Reshaping a nanobody against a RelE/ParE family toxin

A glutamate stands among leucines, isoleucines and a valine on a helical face of the target, a type II toxin-antitoxin system RelE/ParE family toxin from Pseudomonadaceae. A binder at this site meets charge and hydrophobic surface side by side. Ours is a nanobody of 123 residues. All structures and binding outcomes here are computed, not measured.

Target sequence: MSKSIRLRPEVEAELEAAIDWYEACAPGLGSDFIRAVEASLASIERNPEYYQIVFDTARRALLRRFPYALIYSIEPDAIVIVACLHTRQNPDRWQQRVE

Starting nanobody: QVQLQESGGGLVQAGDSLRLSCAASGRTISKSAVGWFRQAPGKEREFVAASLYVSRYADSVKGRFTISRNNAKNTVYLQMNSLKPEDTAVYYCVATGEGGSRLDVGEGEYDYWGQGTQVTVSS

In silico complex, binder last:
Amino acid sequence: MSKSIRLRPEVEAELEAAIDWYEACAPGLGSDFIRAVEASLASIERNPEYYQIVFDTARRALLRRFPYALIYSIEPDAIVIVACLHTRQNPDRWQQRVE
Amino acid sequence: QVQLQESGGGLVQAGDSLRLSCAASGRTISKSAVGWFRQAPGKEREFVAASLYVSRYADSVKGRFTISRNNAKNTVYLQMNSLKPEDTAVYYCVATGEGGSRLDVGEGEYDYWGQGTQVTVSS
């Protein structure tokens, strides 16, 4: 039995920005990015404890093909995605969202 | 093989809200991309919204419509707020097959289509 995935509002904005940026780089690249995000979310949903904790309770899953990571925490009733950020971005941008 | 059945359409006034439902049978849609398209009289079908883990919306409905699902009930929803006369259309529920899920605006990406429910918004 798997827990439902929920995205924090900040993640929705981060995804939209990344999608728009990649689509501007090349037609269809935004769709490829979303496909990579969806695949990683499916992996997290299937086995949420697979990825190592990187800060407090937050875990990090790297996307395939794209230099982005999903940051998430496992809560009693849901798996909460707290960030989707470029791997070079400062972790301070999302650490305050944990706890 | 999935069968989709829309409900909740009707006649409403501009500014009203309406919630469409789409019941799926034959297979769970929990792993499928699901969505909504609409077709106004004399117009081409157009993308409205789609969701798998993330949601996408047509610019014309962003901020007013919300796609959601209840996987336990195998049901997809479209909450439509601040309705306008230009939202008048037949609304179709759509879903992809399990192995080919793709969040896209193109109707060719969706294997399964409902029969549609009419939404009419009077001014």

Numbering runs sequentially along each chain, with no antibody scheme. Each round mutates the template, the best design so far, and is compared with it.

Round 1. Would K31E+V54K damage binding to the target? Prediction: it would; binding suffers. In the template, CDR1's K31 forms a salt bridge with target E45, and CDR2's V54 rests against target L15 and I34. The variant has no reliable pose. Facing E45 with a like charge and putting lysine on a hydrophobic patch could each be responsible. The template stays.

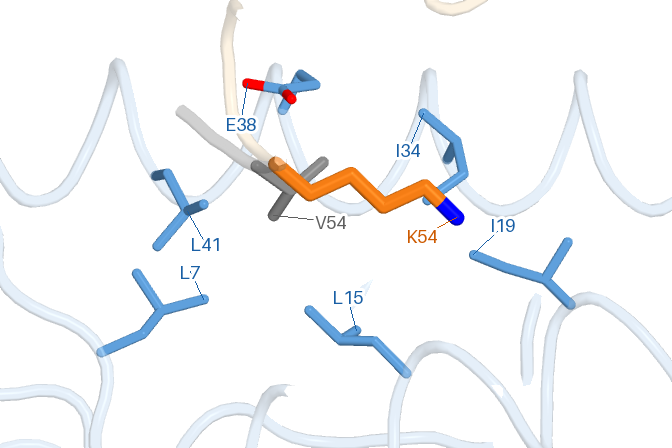
V54K laid onto the earlier pose near target L15, I34 and E38, with the old side chain gray, the new one orange and target residues blue. In every panel, a dashed line is a polar contact in that particular model; some don't hold up in repeat predictions, and the text doesn't count them.

Round 2. Does Y53V disrupt association with the target? Prediction: yes, association is disrupted. Binder Y53, in CDR2, lies against target I5, E38, L41 and A42 and hydrogen-bonds to E45. With valine, no dependable pose emerges, probably because it has neither the ring's reach nor its hydroxyl. Y53 stays.

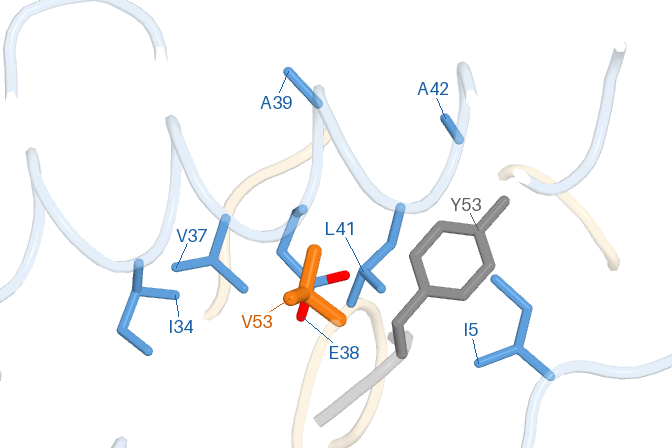
Y53V laid onto the earlier pose near target I5, E38, L41 and A42.

Round 3. In what direction, if any, would L103Y move binding? Prediction: neither; it stays about where it was. CDR3's L103 touches target I34. Tyrosine keeps that contact and also packs against and hydrogen-bonds to target E38, so extra contacts need not bring a gain. The template keeps leucine.

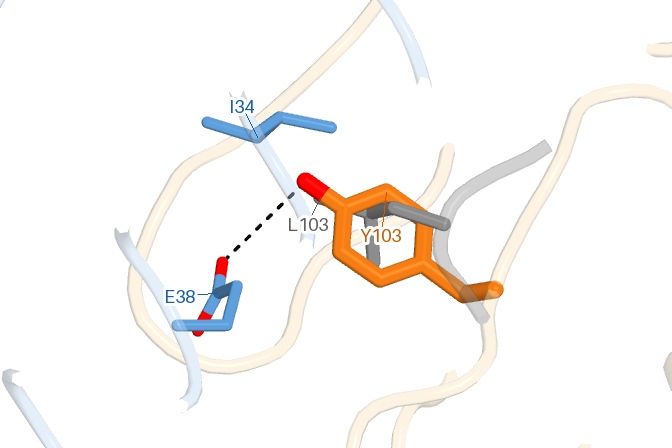
L103Y beside target I34 and E38.

Round 4. Would L52Y damage binding? Prediction: it would; binding weakens. CDR2's L52 leans on target E38, and the tyrosine variant cannot be placed with confidence. The larger ring may crowd this spot or distort the loop. L52 stays.

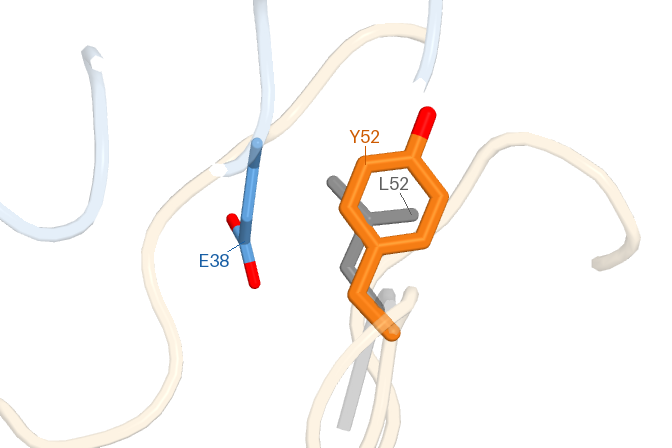
L52Y beside target E38.

Round 5. Does L52G+L103F disrupt association? Prediction: yes, it does. The two binder leucines touch target E38 and I34, respectively, and replacing both leaves the pose uncertain. Glycine could loosen CDR2, but this round cannot separate its effect from the phenylalanine's. Neither is kept.

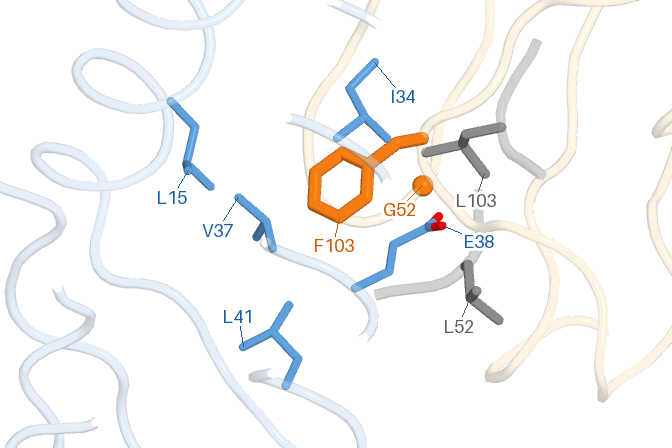
L52G+L103F with target L15, I34, V37, E38 and L41.

Round 6. Which way, if at all, would V54F+R102N move binding? Prediction: upward. Where binder V54 touched target L15 and I34, F54 reaches L7, L15, I19 and V37, although the backbone bonds from binder positions 53 and 54 to target E38 disappear. In CDR3, R102 held a positive charge near target R35; neutral N102 still touches R35 and bonds to E38 through its backbone. Fuller hydrophobic packing and relief of repulsion are both plausible causes. The pair enters the template.

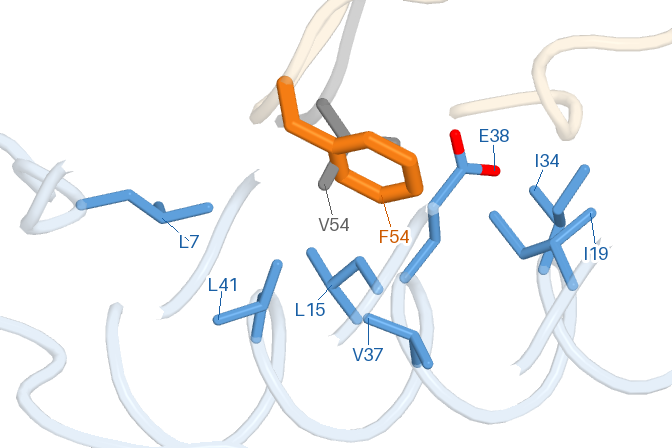
V54F among target L7, L15, I19, I34, V37, E38 and L41.

Round 7. Would L103V damage binding? Prediction: it wouldn't; binding improves. In this template, binder L103 touches target I34 and makes a backbone hydrogen bond to E38. Valine trades these for packing against target R35. The shorter side chain may let CDR3 settle more comfortably along the helix. V103 is carried forward.

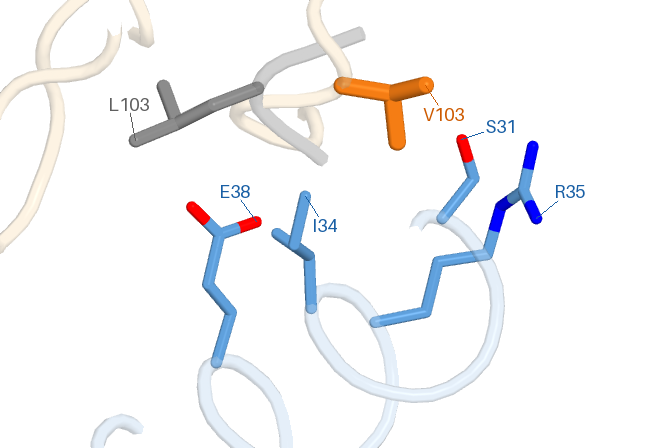
L103V beside target S31, I34, R35 and E38.

Round 8. Does L52V+V103T disrupt association? Prediction: yes, severely. Binder position 52 only grazes target E38, before and after. T103 keeps the contact with target R35, adds S31 and I34, and forms a backbone bond to S31. These contacts do not explain the drop, and neither mutation can be singled out. Both are discarded.

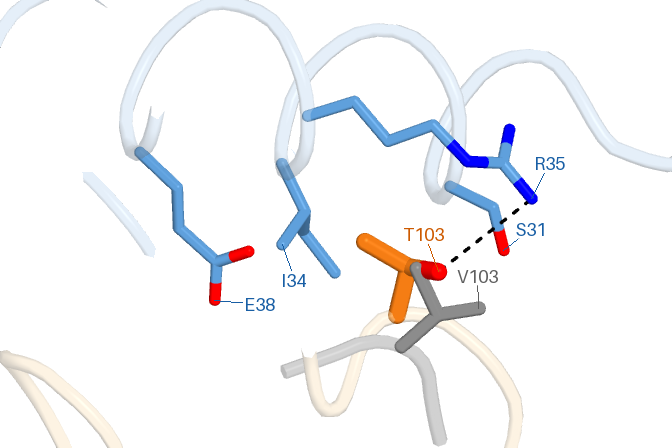
V103T beside target S31, I34, R35 and E38.

Round 9. In what direction, if any, would F54L move binding? Prediction: sharply downward. Binder F54 now sits against target L7, L15 and L41. Leucine loses L7 and picks up V37 and E38. Target E38 returns to bonding with the CDR2 backbone and lets go of CDR3's S101 and N102. This suggests that the ring both fills the patch and leaves E38 available to CDR3. F54 stays.

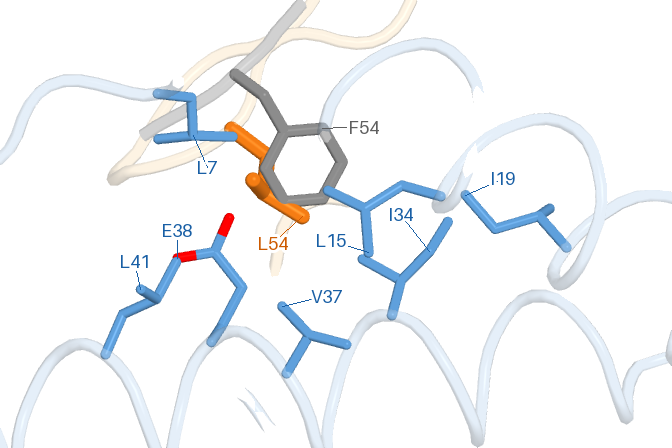
F54L among target L7, L15, I19, I34, V37, E38 and L41.

Round 10. Would R56L damage binding? Prediction: it would, badly. CDR2's R56 lies across target I19 and I34, while leucine reaches only I34. Binder S101 and N102 lose their bonds to target E38, and a new salt bridge from binder D104 to target R35 does not compensate. Arginine's length seems useful even against hydrophobic neighbours. R56 stays.

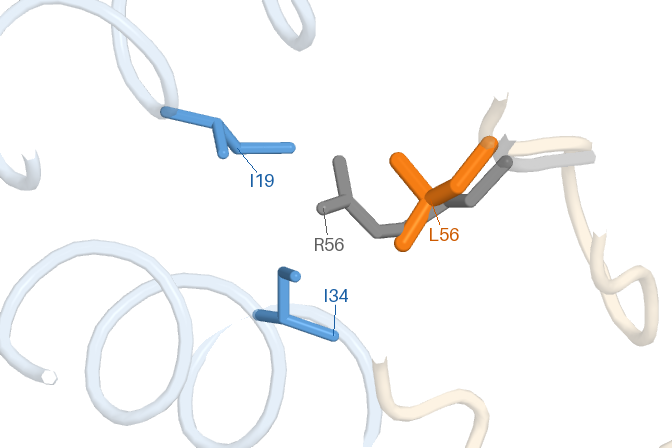
R56L beside target I19 and I34.

Round 11. Does E107A disrupt association? Prediction: yes, association weakens. Neither glutamate nor alanine at this CDR3 position makes lasting contact with the target. Yet binder S101 loses its bond to target E38, and V103 leaves target R35, which pairs with binder D104. The effect is presumably indirect, through loop shape or charge. E107 stays.

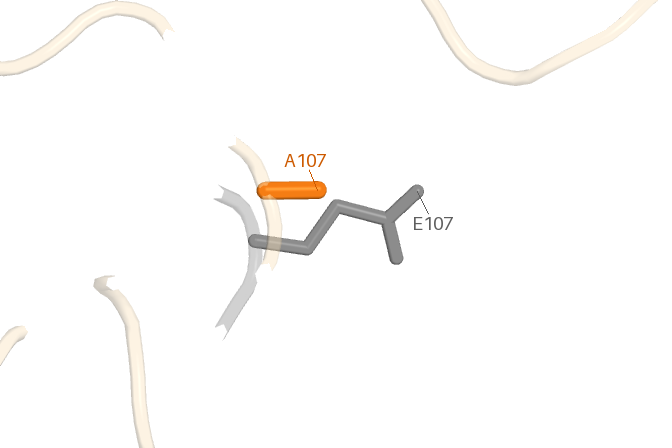
E107A, with no target residue close enough to draw.

Round 12. Which way, if at all, would V105S move binding? Prediction: downward. CDR3's V105 just brushes target S31, and serine has no consistent contact. Again binder S101 parts from target E38, and V103 from target R35. Valine may help hold the loop in position. It is retained.

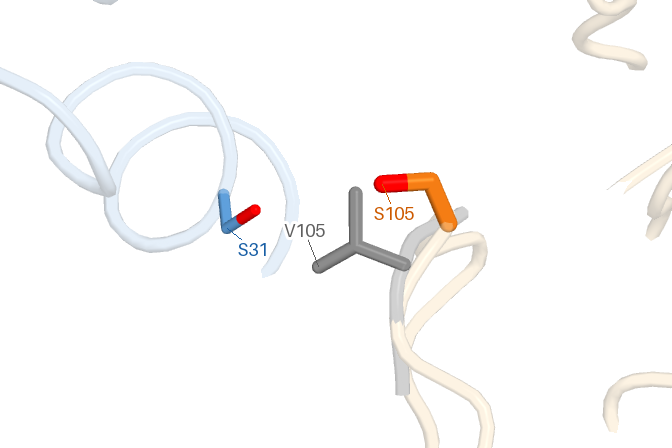
V105S near target S31.

Round 13. Would Y53W+V105T damage binding? Prediction: it would, heavily. Binder Y53 packs against target I5, L41 and E45 and hydrogen-bonds to E45, while V105 skims target S31. The variant finds no convincing pose. Tryptophan is bulkier and lacks the hydroxyl, but the more polar threonine could share the blame. The template is unchanged.

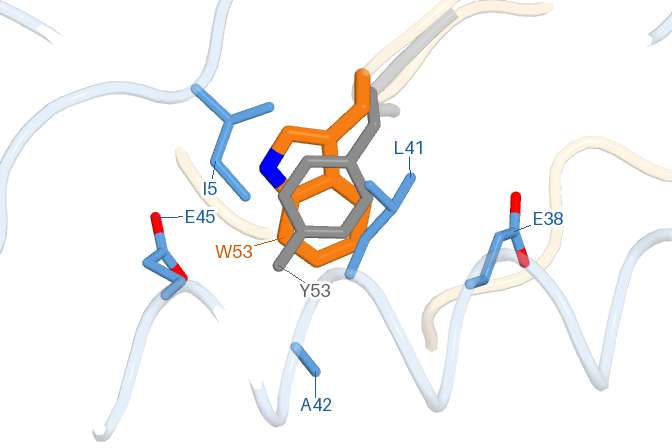
Y53W among target I5, E38, L41, A42 and E45.

Round 14. Does F54I disrupt association? Prediction: yes, association is weakened. Isoleucine keeps target L15 but loses the ring's contacts with L7 and L41. As with leucine, target E38 switches its hydrogen bonds from CDR3 to the CDR2 backbone. Hydrophobicity alone appears insufficient here, and F54 stays.

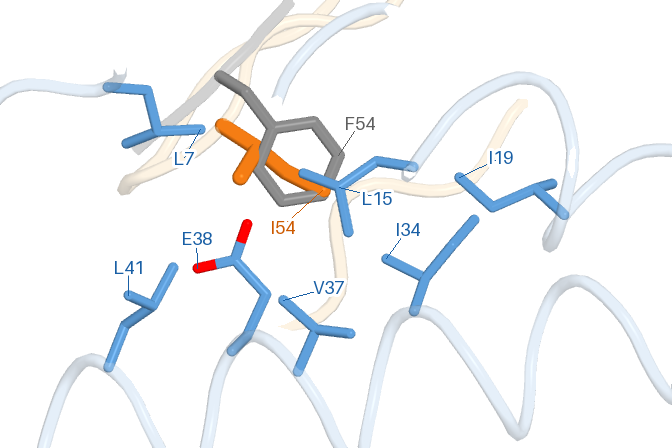
F54I among target L7, L15, I19, I34, V37, E38 and L41.

Round 15. In what direction, if any, would N102L move binding? Prediction: strongly upward. Both residues bond to target E38 through the backbone, so asparagine's amide is not needed for that. Elsewhere, binder S55 gains a backbone bond to target E12, framework K62 packs against target E16, and V103 reaches target S31, while F54 loses target L7. Leucine may seat the whole nanobody better, though its own contacts do not show how. L102 joins the template.

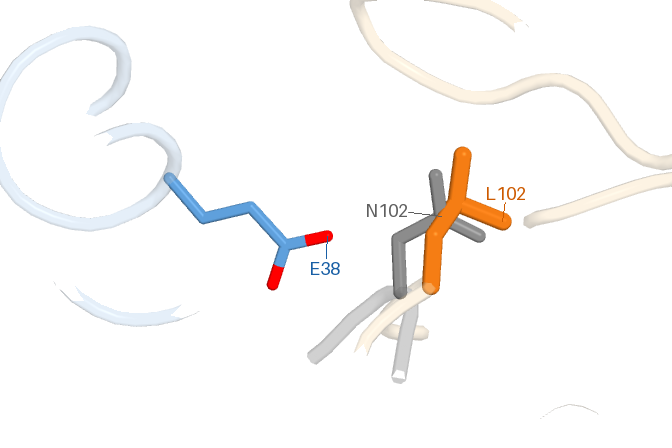
N102L beside target E38.

Round 16. Would L52G+R56L damage binding? Prediction: it would, greatly. Binder position 52 loses its faint contact with target E38, while L56 touches target I34 as arginine did. Binder F54 gains packing, but S55 releases target E12, and S101 and L102 release E38. R56L was costly on an earlier template, though its share here is unknown. Neither mutation is kept.

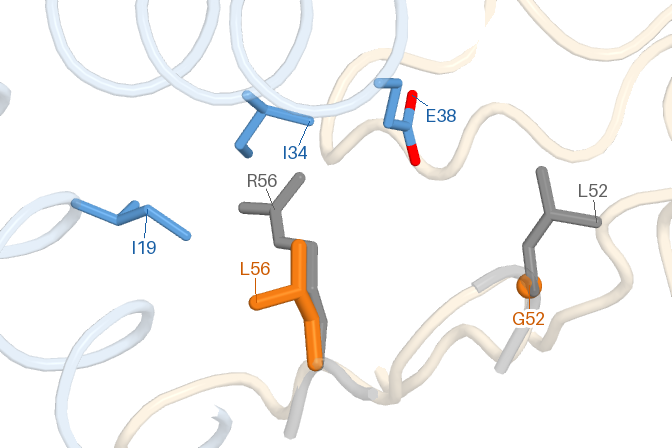
L52G+R56L with target I19, I34 and E38.

Round 17. Does L52G alone disrupt association? Prediction: yes, severely. Little direct contact with target E38 is lost, but the pose shifts. Binder Y53 loses its hydrogen bond to target E45, S55 loses its bond to E12, and R56 leaves I34 for a salt bridge with E16. L52 probably braces CDR2, and it stays.

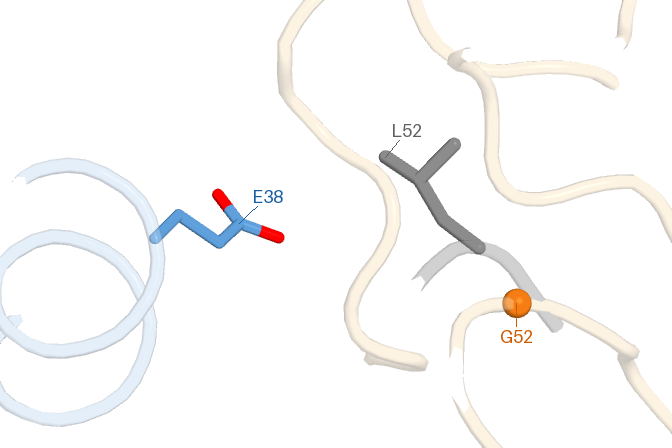
L52G near target E38.

Round 18. Which way, if at all, would Y53T+F54N move binding? Prediction: far downward. Binder Y53 covers target I5 and L41, and F54 covers L15, I34 and V37. With both rings replaced by small polar groups, no trustworthy pose remains, as might be expected on such a hydrophobic surface. Their separate effects are unresolved, and the template stands.

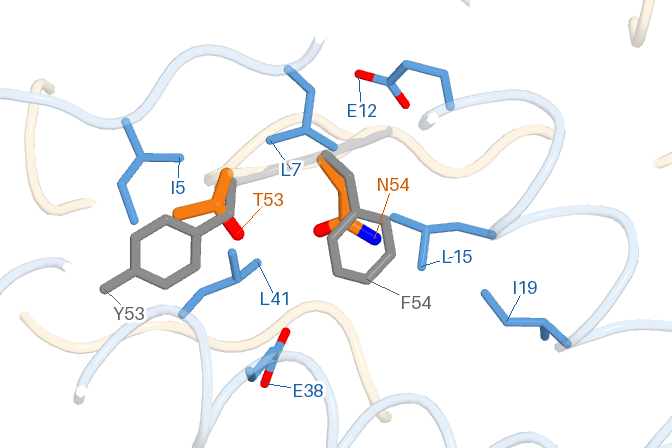
Y53T+F54N laid onto the earlier pose near target I5, L7, E12, L15, I19, E38 and L41.

The best design is the template from round 15, which differs from the start by V54F+R102L+L103V. It has a confidently modelled interface and is predicted to bind far better than the starting nanobody.

Final nanobody: QVQLQESGGGLVQAGDSLRLSCAASGRTISKSAVGWFRQAPGKEREFVAASLYFSRYADSVKGRFTISRNNAKNTVYLQMNSLKPEDTAVYYCVATGEGGSLVDVGEGEYDYWGQGTQVTVSS

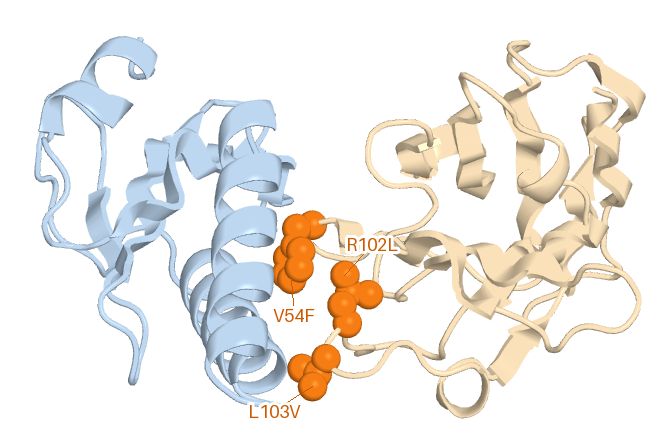
The final complex, with the target pale blue, the binder pale orange and side chains that differ from the start as orange spheres.

The predictions favor two aromatic residues in CDR2: Y53, to cover target I5 and L41 and hydrogen-bond to E45, and F54, to fill the patch around target L15, I34 and V37. They also favor leucine at binder position 52, apparently as a support, and the long R56 against target I34. At the edge of the site, binder S55 bonds to target E12 and K62 forms salt bridges with E16 and D20, though neither was mutated.

In CDR3, the predictions favor leucine at 102 and a compact valine at 103, against target S31, I34 and R35. Binder S101 and the L102 backbone hold target E38, and loss of the S101 bond repeatedly accompanies weaker predicted binding. The computed results argue against shrinking either aromatic residue, placing glycine or tyrosine at 52, or replacing R56 with leucine, and possibly against a positive charge facing target R35. They also favor leaving binder V105 and E107 in place, since residues that hardly meet the target may still position those that do.